Researcher: How does a small helical protein grip a site where exposed aromatic rings lie among acidic side chains and loop backbone? The target is interleukin-1 receptor type 2-like isoform X2 from Pelobates, possibly a single domain of it.

Target sequence: MPFISRAPAQPALNKLPAILKPENCTIFTKEGGNFTINCTAESTWRDFNLVYWLANNNFIENEFPDGRVSEGPEKINQTQNVYTVQKSLIFSPTKQEDFNTNFTCVIQDPAGVDVKHIILKKEPAAAKV

Starting minibinder: NKLKSLKKKLKRFKKFLKFLRKRKRKKGDDDDDDDEEFEAKLKKIKKTFKKLKELVKKMKKKQ

Modelled complex:
Amino acid sequence: MPFISRAPAQPALNKLPAILKPENCTIFTKEGGNFTINCTAESTWRDFNLVYWLANNNFIENEFPDGRVSEGPEKINQTQNVYTVQKSLIFSPTKQEDFNTNFTCVIQDPAGVDVKHIILKKEPAAAKV
Amino acid sequence: NKLKSLKKKLKRFKKFLKFLRKRKRKKGDDDDDDDEEFEAKLKKIKKTFKKLKELVKKMKKKQ
Repeated sequence: MPFISRAPAQPALNKLPAILKPENCTIFTKEGGNFTINCTAESTWRDFNLVYWLANNNFIENEFPDGRVSEGPEKINQTQNVYTVQKSLIFSPTKQEDFNTNFTCVIQDPAGVDVKHIILKKEPAAAKV
Repeated sequence: NKLKSLKKKLKRFKKFLKFLRKRKRKKGDDDDDDDEEFEAKLKKIKKTFKKLKELVKKMKKKQ
């Protein structure tokens, strides 16, 4: 019988969390449309991981008190011994000010922290040739 | 709805801090481990937690 068939109770503290998506720091979108950015992060901790968004280093609720920009529900999947956590940032709709805002996705767990800084840029208008 | 969302975040941070304090207390009962790095992490999370608490208080007053 394999001795390692029992599930481990505690993950190792030296496995750092990581943000996998978005891969790019710049995301192009249109002003005035509904838009969603998905932050996908991984952690070896099933519980006690914190994934959240900031705008200009403030909580989303502080920067957008009317709720035009909000966070979606947390989605968690497990692959092997790794938990993938997805946290949406939802624009309903995008506005001009969003293109001058520094957005940050954060993952924190007992092993450490990772951050991903995101800016929005307007898609170029289609040009007639 | 923003107050409800902020309170949910506060609850998550509080649970996280409670877990970290329990682990620190248990490790501190063993040998002296140099956990200056752990204390720095805990301090950062506590700072974020304080900011969140203050924001919740501010939002309650503006209701």

Modeller: It has to cover nonpolar surface while finding partners for the polar groups it shields from water. This 63-residue binder approaches with two helices. All structures and binding effects here are computed estimates that experiments would have to confirm.

Researcher: Each replacement is judged against the working design, the best so far. What does K2Q do, at the start of the binder's first helix?

Modeller: It scores far below the starting design. K2 rests against target P65, whereas the glutamine variant has no reliable placement, so its contacts cannot explain the drop.

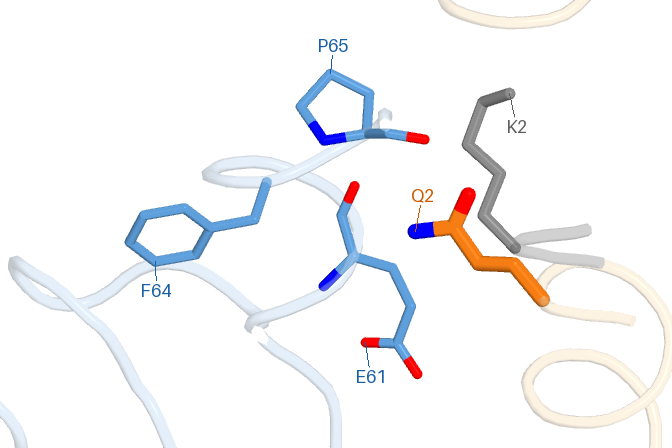
K2Q overlaid on the earlier pose, with the old side chain gray, the new one orange and target E61, F64 and P65 blue. These views use one predicted model apiece and draw its polar contacts as dashes; a bond that most other predictions lack is treated as absent in the text.

Researcher: And F19W, farther along that helix?

Modeller: That is computed to be strongly unfavorable. F19 nestles against target W45, F48 and P110. The larger indole may not fit there, though the variant's pose is uncertain.

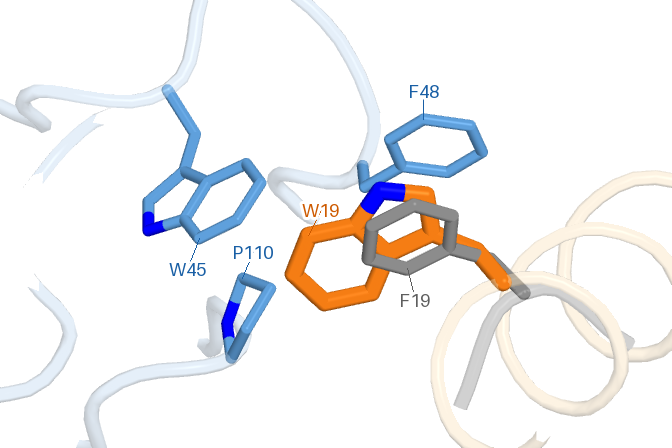
F19W overlaid on the earlier pose, with target W45, F48 and P110.

Researcher: What about L6H, also in the first helix?

Modeller: It scores far below the working design. Leucine lies against target E61, and a polar ring may cover that side chain less well. No dependable pose emerges.

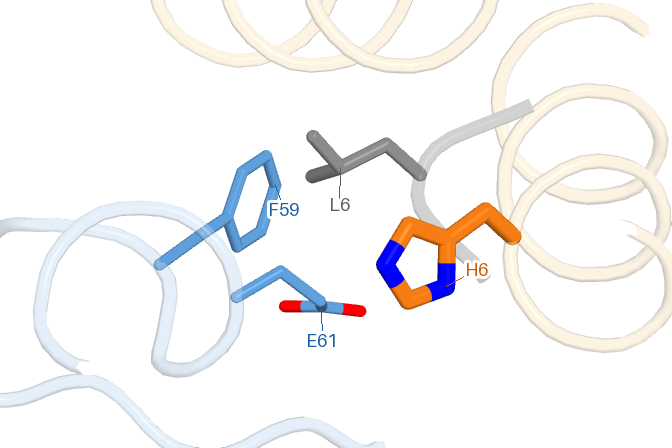
L6H with target F59 and E61.

Researcher: How does T48W fare in the second helix?

Modeller: It is computed to be unfavorable. The small threonine contacts target F59. Tryptophan could crowd that spot, but its placement is unresolved.

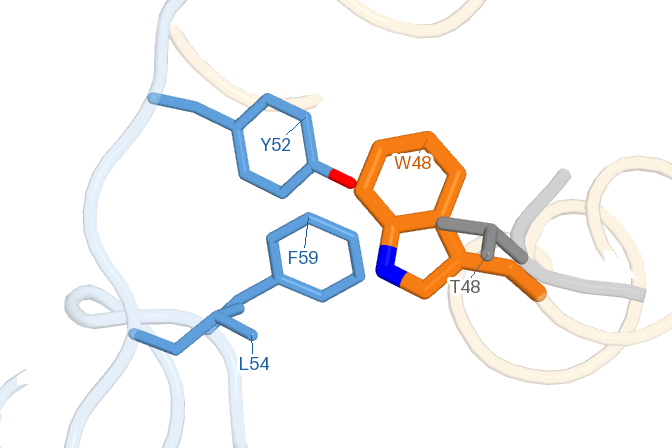
T48W superimposed on the earlier pose, with target Y52, L54 and F59.

Researcher: Back in the first helix, what does R12N give?

Modeller: A design that scores below the working one. R12 forms a salt bridge with target E74 and a hydrogen bond to the target backbone at N49. Short, neutral asparagine cannot form that bridge, a plausible cause, although there is no trustworthy pose to inspect.

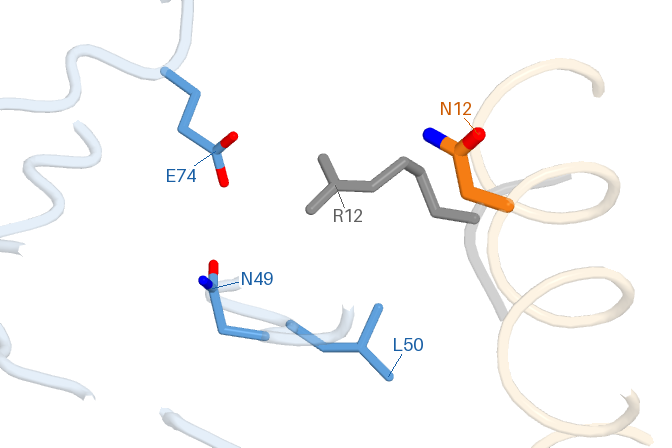
R12N overlaid on the earlier pose, with target N49, L50 and E74.

Researcher: And F16S, one turn along?

Modeller: This round is computed to be strongly unfavorable. F16 spans target F48, L50, Q108, D109 and P110. Serine probably leaves much of that patch uncovered, and the binder cannot be placed reliably.

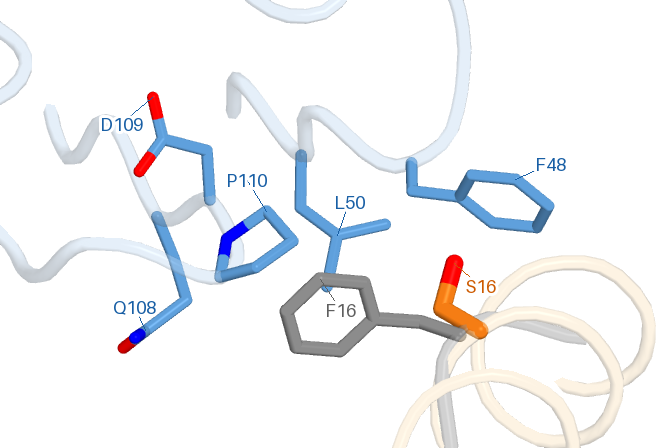
F16S set on the earlier pose, with target F48, L50, Q108, D109 and P110.

Researcher: What happens with K41N in the second helix?

Modeller: It scores above the start and becomes the working design. Lysine hydrogen-bonds to the target backbone at A111; asparagine instead bonds to it at D109 and P110 and sits against G112. A compact amide seems to suit this loop. Elsewhere, binder R12 gains contact with target L50, while binder T48 loses target F59.

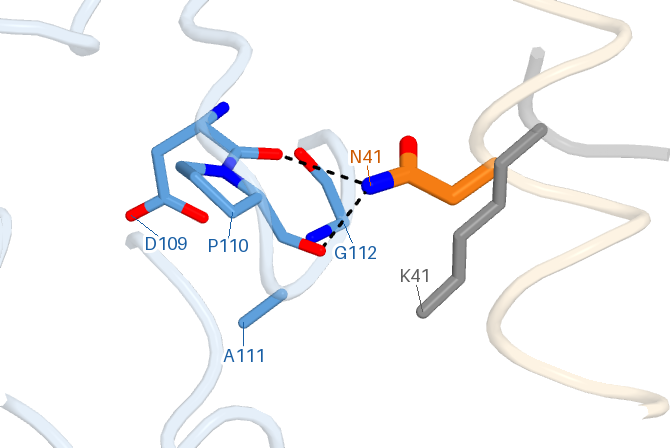
K41N with target D109, P110, A111 and G112.

Researcher: What does K2Q do on that design?

Modeller: Here it is computed to be favorable, and it is kept. Like lysine in this background, glutamine touches target E61 and P65, but it adds a hydrogen bond to the backbone of target F64. Binder K9 also settles against E61. Only K41N separates this round from the earlier K2Q, so the effect depends on context, perhaps because N41 steadies the pose.

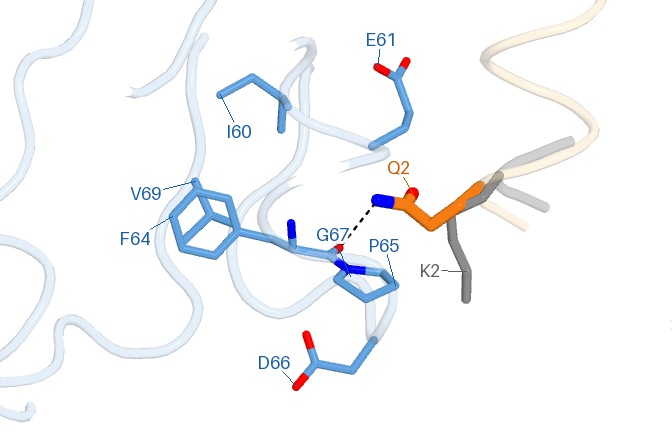
K2Q with target residues including E61, F64 and P65.

Researcher: With K2Q+K41N in place, how about K9H in the first helix?

Modeller: It scores far below the working design. K9 lies along target F59 and E61 and forms salt bridges with E61 and E71. Histidine offers only a hydrogen bond to E71. This acidic pair apparently prefers a long, positively charged partner.

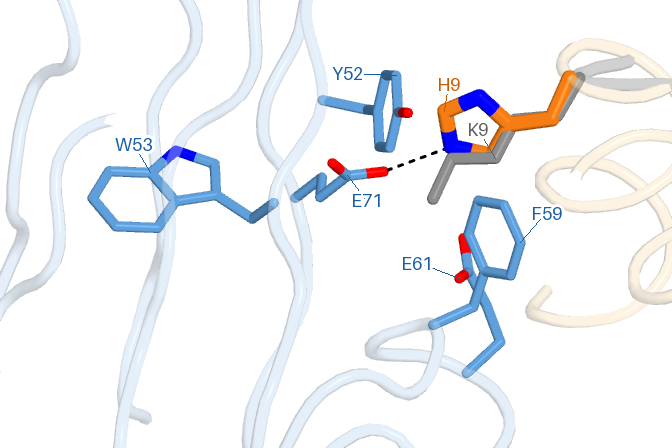
K9H with target F59, E61 and E71 and their neighbors.

Researcher: And S5H, a turn earlier?

Modeller: That replacement is computed to be strongly unfavorable. Serine sits against target E61 and hydrogen-bonds to it. With histidine the pose shifts, and the ring merely grazes target E74 and K87. Binder Q2 and K9 lose their packing against target P65 and E61, respectively, suggesting there is little room for a ring.

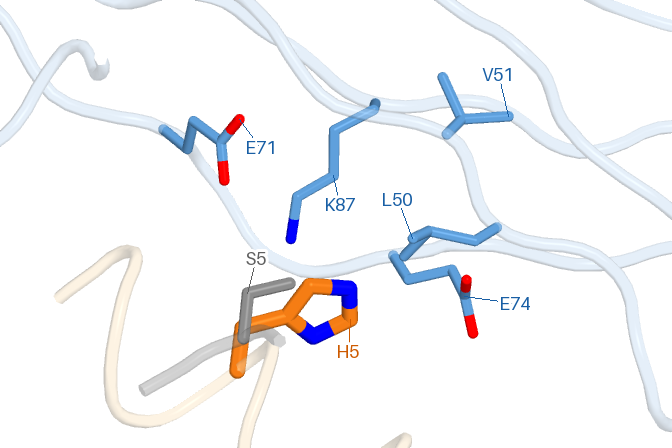
S5H with the old binder overlaid on the new pose, showing target E71, E74 and K87.

Researcher: What comes of L6F next door?

Modeller: It scores far below the working design. Phenylalanine is hydrophobic too, so leucine's fit against target E61 may depend on shape. With the pose undetermined, that remains an inference.

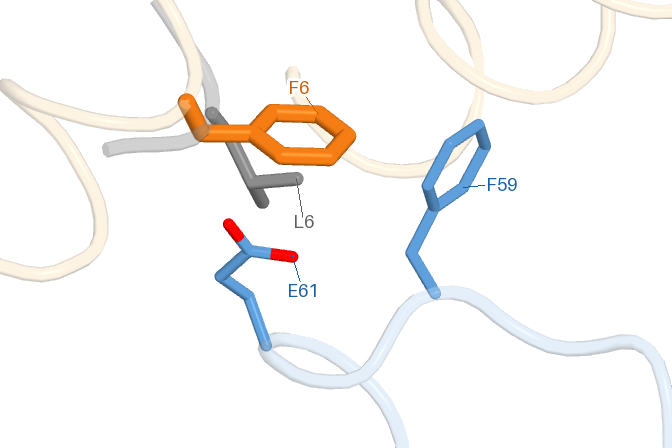
L6F overlaid on the earlier pose, with target F59 and E61.

Researcher: How does K9E turn out?

Modeller: It is computed to be highly unfavorable. A carboxylate replaces the charge that pairs with target E61 and E71. Repulsion is a likely cause, though no credible pose shows it.

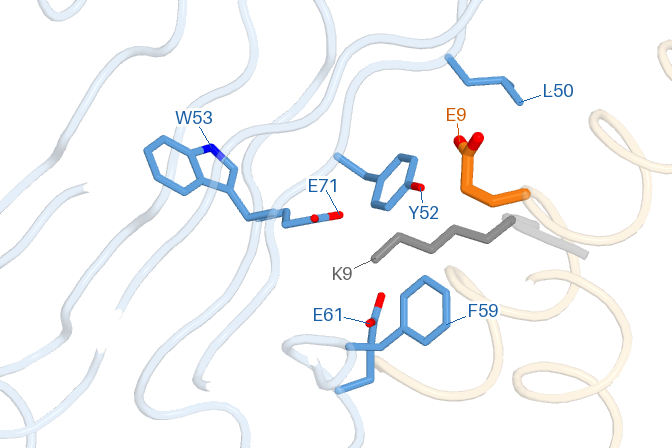
K9E superimposed on the earlier pose, with target residues including F59, E61 and E71.

Researcher: And N41G, in the second helix?

Modeller: Glycine scores below asparagine. The hydrogen bonds to the target backbone at D109 and P110 disappear, and no lasting contact replaces them. That suggests asparagine contributes something beyond the removal of lysine.

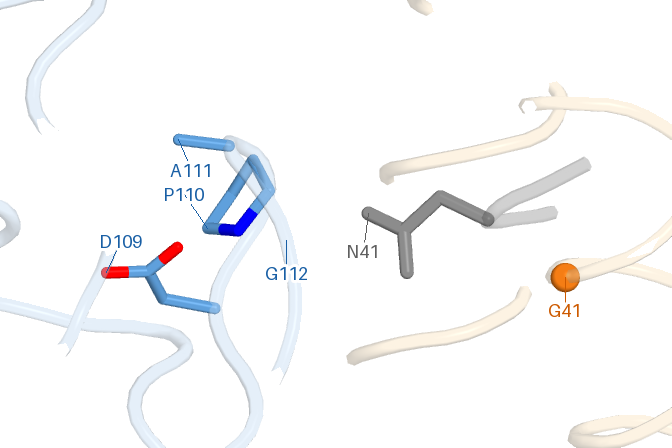
N41G with target D109, P110, A111 and G112.

Researcher: What about L6I?

Modeller: It scores far below the working design. The binder adopts a different pose, with isoleucine against target L50, Y52 and F59 instead of E61. Those hydrophobic contacts do not explain the drop. Branching nearer the backbone may disturb the original fit, consistent with a preference for leucine's shape over histidine's and phenylalanine's as well.

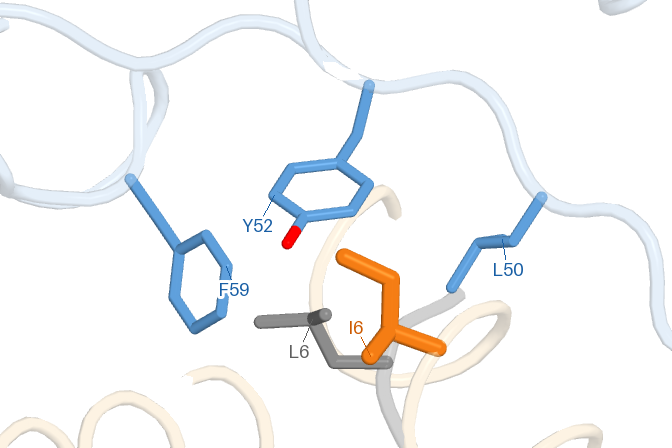
L6I with the old binder overlaid on the new pose, showing target L50, Y52 and F59.

Researcher: What does K44A do in the second helix?

Modeller: It scores about level with the working design, so lysine stays. K44 only brushes target Q108 and V113, and alanine makes no persistent contact, so there seems to be little to lose.

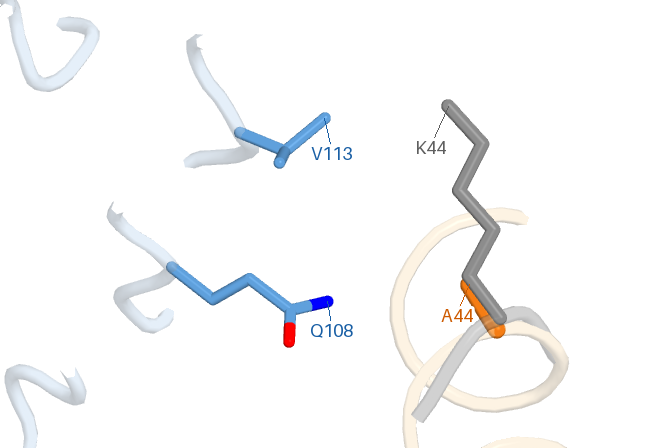
K44A with target Q108 and V113.

Researcher: And F16M, in the first helix?

Modeller: It is computed to be favorable and joins the working design. Methionine keeps target F48, Q108 and D109 while giving up L50 and P110. Meanwhile binder F13 reaches target Q108, and binder N41 hydrogen-bonds to Q108 and meets G112. A flexible nonpolar chain may let its neighbors settle while still covering surface that serine cannot.

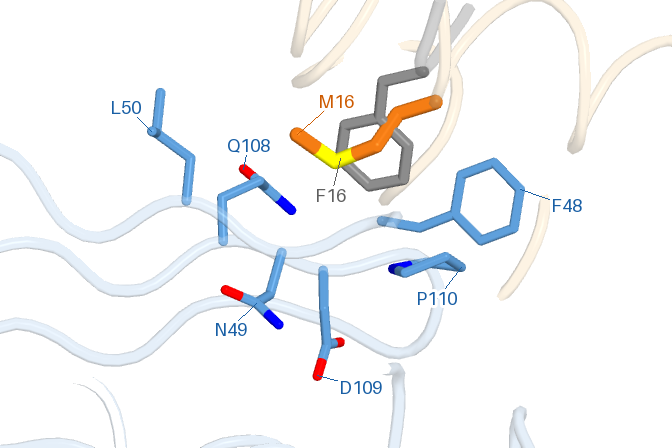
F16M with target F48, L50, Q108, D109 and P110.

Researcher: How does I45H fare, in the second helix?

Modeller: It scores far below the working design. Histidine keeps isoleucine's contact with target Q108 and adds hydrogen bonds to it and to the backbone of target D109. However, binder N41 loses its own bonds to both, along with its contact with target G112. The new bonds appear to come at the expense of a better arrangement.

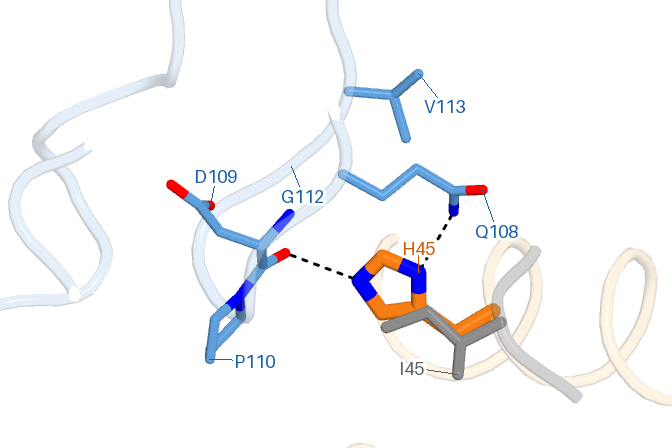
I45H with target Q108, D109, P110, G112 and V113.

Researcher: Which design is best overall?

Modeller: K2Q+F16M+K41N, which scores far above the start and has a confidently predicted interface.

Final sequence: NQLKSLKKKLKRFKKMLKFLRKRKRKKGDDDDDDDEEFEANLKKIKKTFKKLKELVKKMKKKQ

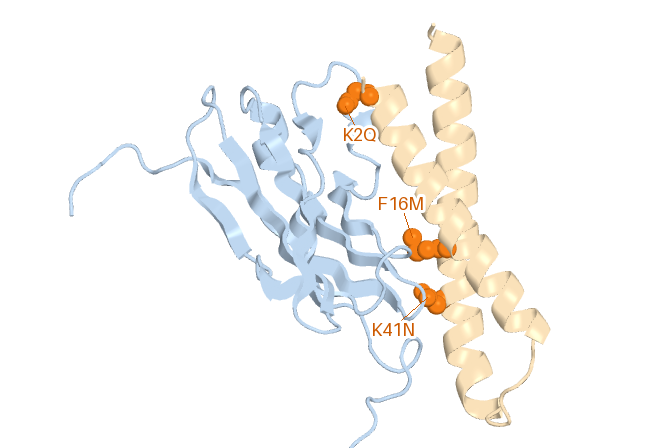
The final complex, with the target pale blue, the binder pale orange and the side chains from K2Q+F16M+K41N as orange spheres.

Researcher: So what does this target want from a binder?

Modeller: The predictions favor long positive side chains facing its acids: binder K9 for target E61 and E71, and binder R12 for target E74. Beside target E61, they favor a small hydrogen-bonding serine at binder position 5 and leucine at 6. Where target loops expose backbone, they favor amides: asparagine at binder position 41 and, with that present, glutamine at 2.

Nonpolar side chains carry much of the remaining modelled interface. Binder F13 covers target L50 and Y52, binder M16 and F19 share target F48, binder I45 meets target Q108, and binder L52 and L55 cover target F59. Of these, F13, L52 and L55 are supported by contacts alone.

On the binder, the predictions argue against removing the positive charge at 9 or 12, adding bulky rings at 5 or 48, enlarging the ring at 19, reshaping L6, shrinking 16 to serine or 41 to glycine, and putting a histidine at 45 that may compete with N41.